Interviewer: The starting design is a 92-residue minibinder against a low-complexity protein from Cyanobacteriota, possibly just one domain of it.

Target: MHAYTRYSLDLLTQNYSRGQIQFHHLDLRHVSLEGIKLPFVEFIDCNLSGLNLSGAFMPGGVFTHSILRKSKLNWANLIGSDFFRADLSGAQLNRALLSGAKLTGIKLQGAVLREAVLSGSDLRGANLKQACLRGANLSHANLQGADLREADLTNADLDGANLIGAMMPDNTYMDYSFDMLPAGAE

Starting design: DEATRKIEELAQRLLPVVLATAPDDALLRRAVNEFLDEFARENPGFRVLEKVIANGLVVLRVKMGETRYHVAVNAKGEIDIFNLGPGRSSDD

How does the binder sit?

Designer: Its four strands lie against the target. The binder's Val52, Leu57, Val59 and Ala72 cover a hydrophobic patch formed by target Phe40, Phe57, Pro59 and Ile79. Binder His70 hydrogen-bonds to target Tyr16, and binder Asp80 pairs with target Lys37. All structures and outcomes here are computed, and only experiments could confirm them.

Interviewer: What happens with isoleucine in place of the binder's Asp80?

Designer: Asp80 rests against target Lys37 and forms a salt bridge with it. The variant comes out far behind in the prediction. It cannot be placed reliably on the target, so its contacts are unknown, but a hydrocarbon side chain would presumably leave the lysine without its charge partner.

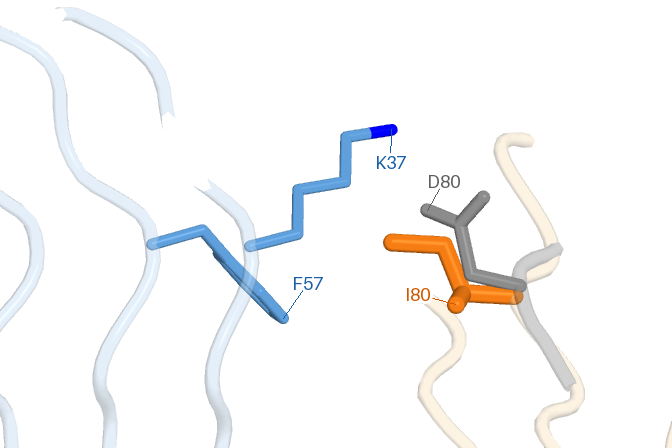
Isoleucine (orange) in place of Asp80 (gray), overlaid on the earlier design's pose, with target Lys37 and Phe57 in blue. Only one of the repeated predictions is pictured each time, with dashes for its possible hydrogen bonds; the text follows the consensus of the predictions, so the two can differ.

Interviewer: And alanine in place of Val59?

Designer: This second-strand valine touches target Phe40 and Pro59. The predicted effect is positive, making this the best design so far. Alanine keeps both contacts, although binder Asp80 loses its packing against target Lys37. A smaller side chain may let the sheet settle more comfortably onto the patch.

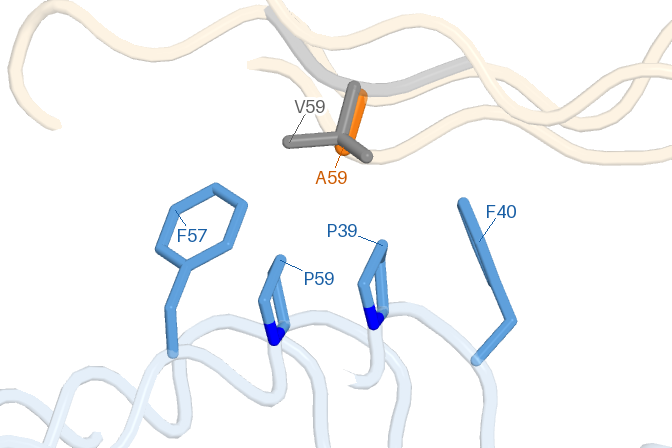
Alanine in place of Val59, with target Pro39, Phe40, Phe57 and Pro59.

Interviewer: What about threonine in place of Val32?

Designer: Val32, in the second helix, has no lasting contact with the target. The edit is predicted to be harmless but brings no gain, so valine stays. Threonine makes no steady contact either, though binder Asp80 regains its packing against target Lys37.

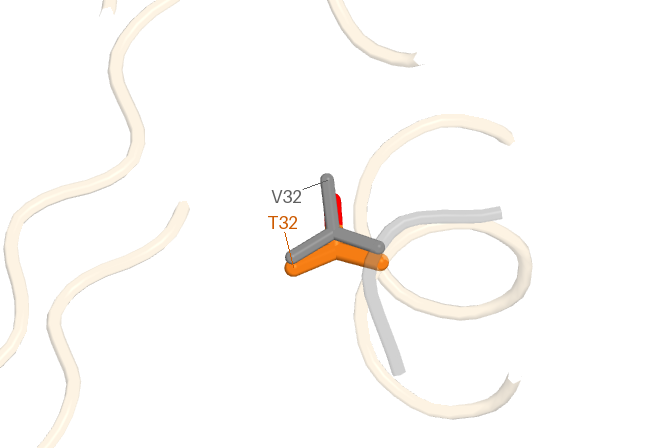
Threonine in place of Val32, with no target residue near enough to show.

Interviewer: How does phenylalanine in place of Tyr69 fare?

Designer: Tyr69 is on the third strand and does not engage the target. The calculation favors this edit, and it is carried forward with Ala59. Phenylalanine does not engage the target either, but binder Asp80 again lies against target Lys37. That contact also returns with Thr32, without benefit, so the contacts don't explain the gain.

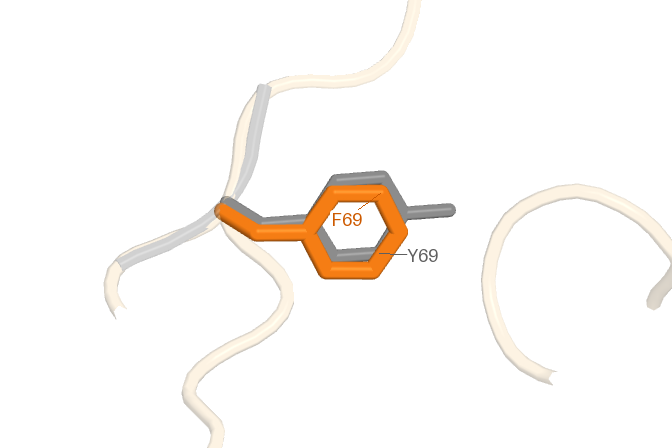
Phenylalanine in place of Tyr69, with no target residue close by.

Interviewer: Suppose the binder has serine in place of Thr4 and methionine in place of Arg88?

Designer: Thr4 is in the first helix and Arg88 in a loop, neither in steady contact with the target. The pair comes out behind the best design so far and is dropped. The new residues form no lasting contacts, leaving both the cause and the responsible edit unclear.

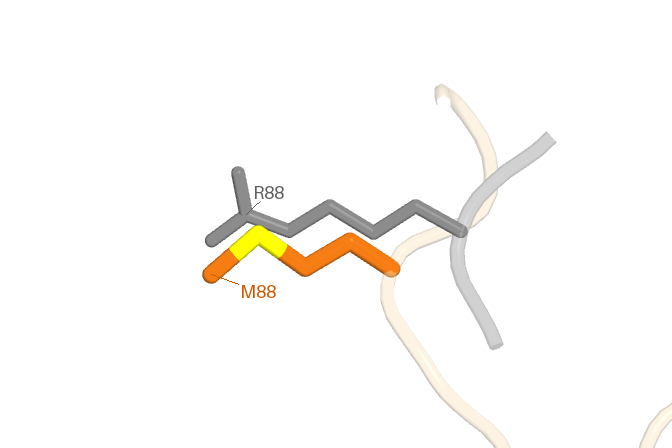
Methionine in place of Arg88, with no target residue within drawing range.

Interviewer: What does glycine in place of Pro44 do?

Designer: Pro44 sits in a loop outside the interface. The edit is predicted to be harmful, so proline stays. Glycine adds no target contact, and its flexibility may loosen a loop that proline restrains.

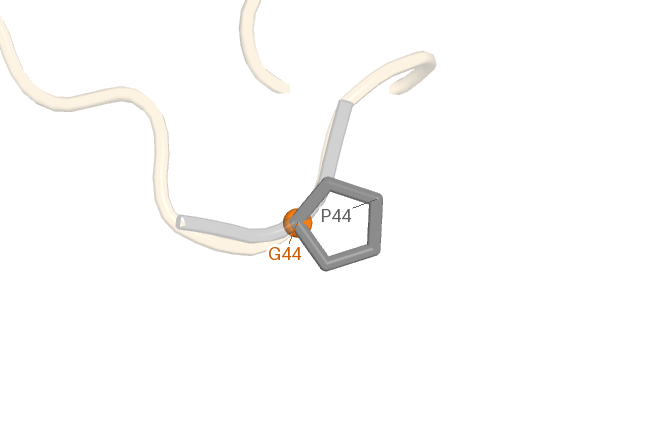
Glycine in place of Pro44, with no target residue near enough to appear.

Interviewer: And aspartate in place of Asn83?

Designer: Asn83, on the fourth strand, only grazes target Ser17. The calculation disfavors the variant, and it is set aside. Aspartate grazes the same serine, so the contacts offer no explanation.

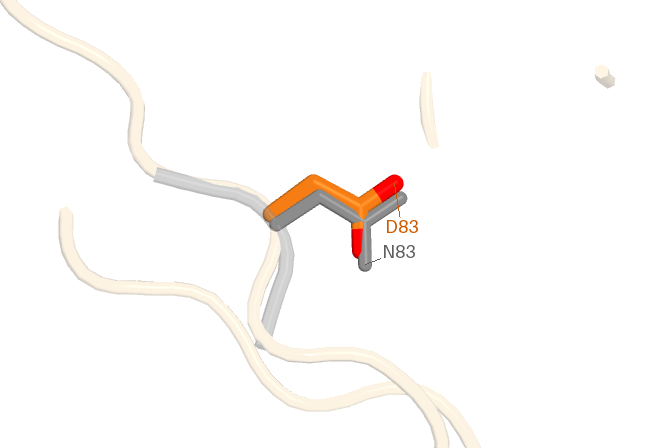
Aspartate in place of Asn83, with no target residue close enough to draw.

Interviewer: What about tryptophan in place of Ala72?

Designer: This third-strand alanine lies against target Phe57. The predicted effect is negative, and alanine is retained. Tryptophan still touches Phe57, but packing is lost between binder Asp80 and target Lys37, and between binder Phe82 and target Pro39. Binder Glu50 also comes close to the like-charged target Glu42. The bulky ring probably shifts the sheet.

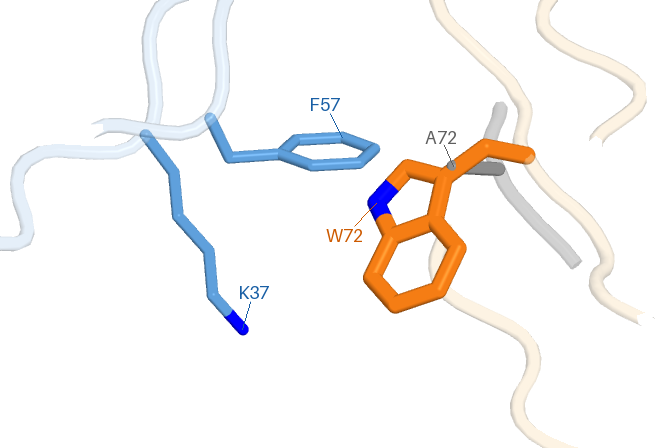
Tryptophan in place of Ala72, with target Lys37 and Phe57.

Interviewer: How about arginine in place of Glu50, together with aspartate in place of Asn55?

Designer: Glu50, on the first strand, touches target Phe40, while Asn55, in a loop, touches target Ile79. This variant comes out far ahead in the prediction and becomes the best design so far.

Arg50 keeps the Phe40 contact, forms a salt bridge with target Glu42 and hydrogen-bonds to the backbone of target Gly60. Asp55 now meets target Ser99 and hydrogen-bonds to it. Elsewhere, binder Asp91 gains contact with target Ile21, and binder Leu84 loses contact with target Gly19. A positive charge plausibly suits the area around Glu42 better than a negative one, but neither edit appears alone, so the credit belongs to the pair.

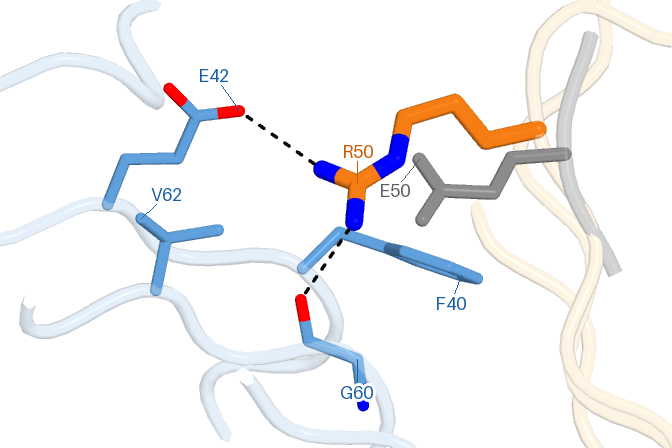
Arginine in place of Glu50, with target Phe40, Glu42, Gly60 and Val62.

Interviewer: What follows from threonine in place of Ser90?

Designer: Ser90, in the binder's tail, just brushes target Gln22. The prediction is essentially unchanged, and serine stays. Threonine holds no steady contact, suggesting that this light touch matters little.

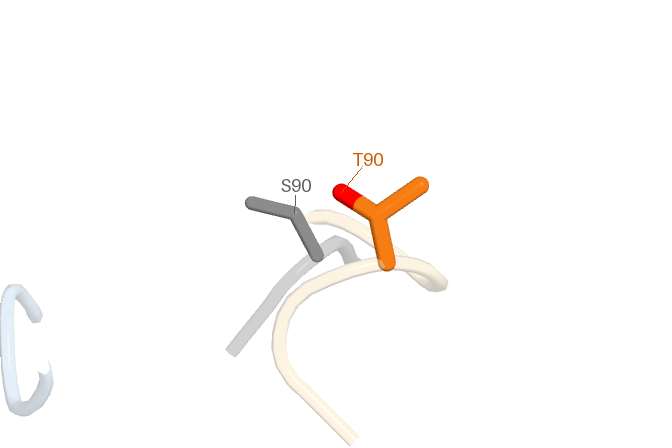
Threonine in place of Ser90, with no target residue in drawing range.

Interviewer: And alanine in place of Asp55, with lysine in place of His70?

Designer: Asp55 hydrogen-bonds to target Ser99. His70, on the third strand, nestles among target Tyr16, Pro39 and Phe40, hydrogen-bonding to the tyrosine and the proline's backbone. The calculation strongly disfavors the pair, so neither is kept. No dependable bound arrangement emerges. Alanine's side chain cannot hydrogen-bond, and flexible lysine is probably a poor substitute for the histidine ring, but their effects cannot be separated.

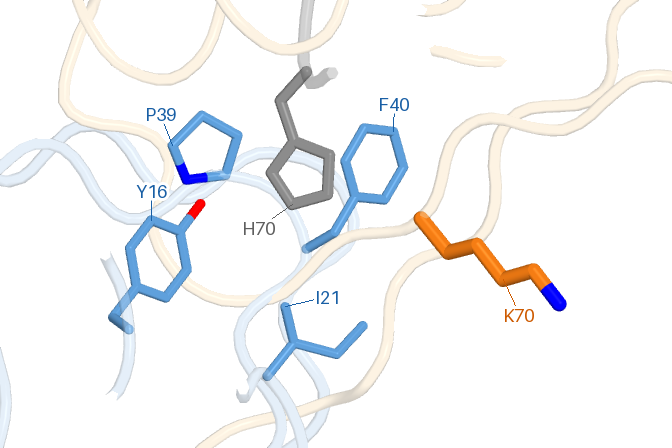
Lysine in place of His70, overlaid on the earlier design's pose, with target Tyr16, Ile21, Pro39 and Phe40.

Interviewer: What about isoleucine in place of Ala59 and serine in place of Asp91?

Designer: Binder Ala59 touches target Phe40 and Pro59. Asp91, in the tail, rests against target Ile21 and Gln22 and hydrogen-bonds to the Ile21 backbone. The predicted effect is strongly negative, and both edits are dropped. Isoleucine adds a contact with target Pro39, while serine keeps only the packing against Ile21. Crowding at binder position 59 would fit alanine's advantage over valine, though the lost tail contacts could also matter.

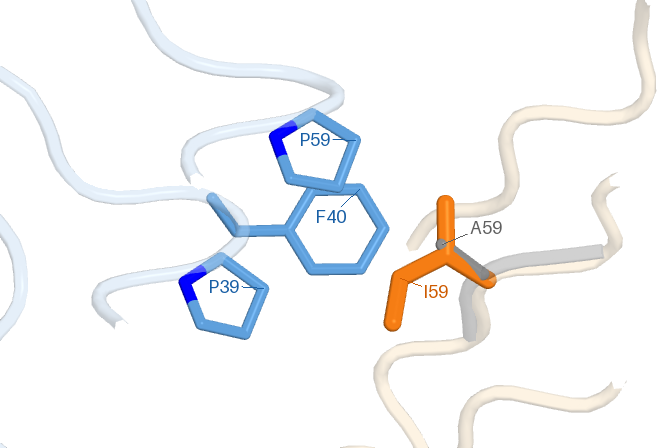
Isoleucine in place of Ala59, with target Pro39, Phe40 and Pro59.

Interviewer: How do arginine in place of Asn83 and methionine in place of Arg88 fare?

Designer: In the best design so far, Asn83 skims target Ser17, and Arg88 skims target Gln20 and Gln22. The variant comes out about level in the prediction and is not adopted. Arg83 has no lasting contact, and Met88 lightly touches target Gly19 and Gln20. Binder Gly85 and Gly87 gain backbone-to-backbone hydrogen bonds with target Ser17 and Arg18 respectively, while binder Asp91 loses its packing against target Ile21. The tail may simply be trading one hold for another.

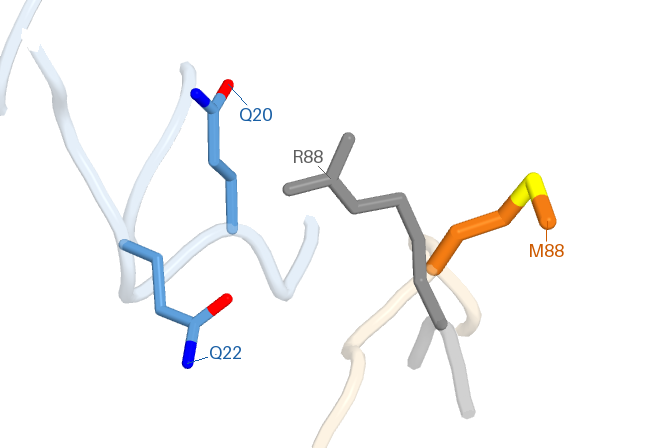
Methionine in place of Arg88, with target Gln20 and Gln22.

Interviewer: And tryptophan in place of Phe82?

Designer: Phe82, on the fourth strand, lies against target Lys37 and Pro39. The predicted effect is neutral, so phenylalanine remains. Tryptophan keeps both contacts and also reaches target Phe57. There seems to be room for a larger ring, but no reward for it.

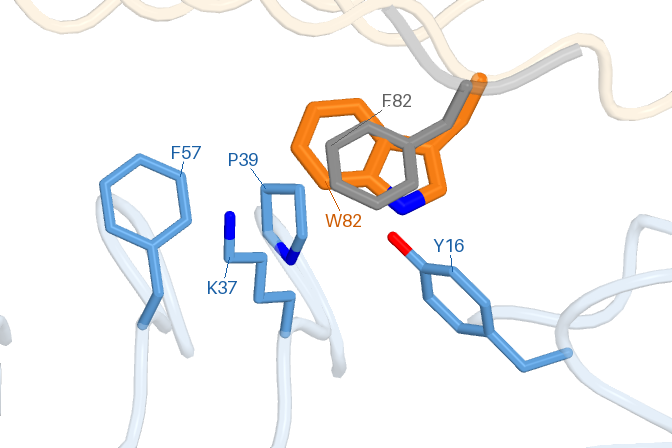
Tryptophan in place of Phe82, with target Tyr16, Lys37, Pro39 and Phe57.

Interviewer: What happens with valine in place of Ala54 and glutamate in place of Asp55?

Designer: Ala54, on the first strand, scarcely reaches target Ile79, and Asp55 hydrogen-bonds to target Ser99. By the model, this variant is less likely to bind, and it is not kept. Valine sits against target Ile79 and Ser99, and glutamate hydrogen-bonds to target Ser99 and Ser119. Those added contacts don't explain the setback, though the larger side chains might strain the loop.

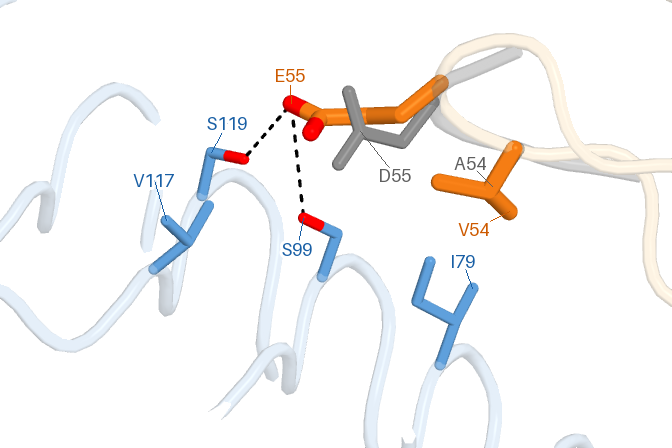
Valine in place of Ala54 and glutamate in place of Asp55, with target Ile79, Ser99, Val117 and Ser119.

Interviewer: Which design is best overall?

Designer: The one with alanine in place of Val59, phenylalanine in place of Tyr69, arginine in place of Glu50 and aspartate in place of Asn55. It comes out far ahead of the start in the prediction, with a confidently modelled interface.

Final design: DEATRKIEELAQRLLPVVLATAPDDALLRRAVNEFLDEFARENPGFRVLRKVIADGLVALRVKMGETRFHVAVNAKGEIDIFNLGPGRSSDD

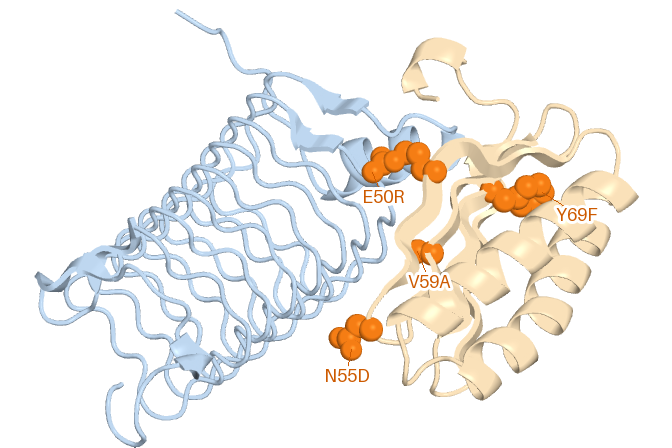
The whole final complex, with the target pale blue, the binder pale orange and side chains that differ from the start as orange spheres.

Interviewer: So what does this target want from a binder?

Designer: The predictions favor a closely fitting hydrophobic face over target Phe40, Phe57, Pro59 and Ile79. On the binder, that means Val52 and Leu57, with small side chains at 59 and 72. Binder position 82 takes either phenylalanine or tryptophan against target Lys37 and Pro39, and position 69, outside the interface, does better with phenylalanine than tyrosine.

Around that face, they favor matched polar partners: binder Asp80 for target Lys37, binder Arg50 for target Glu42, binder His70 for target Tyr16, binder Asp55 for target Ser99, and binder Asp91 for the target's Ile21 backbone. Of these, only Asp80 is edited alone, so the others' individual roles are less certain.

They argue against making binder position 80 hydrophobic, adding bulk at 59 or 72, or putting glycine at 44. On this surface, fit and charge pairing appear to matter more to predicted binding than simply touching more of the target.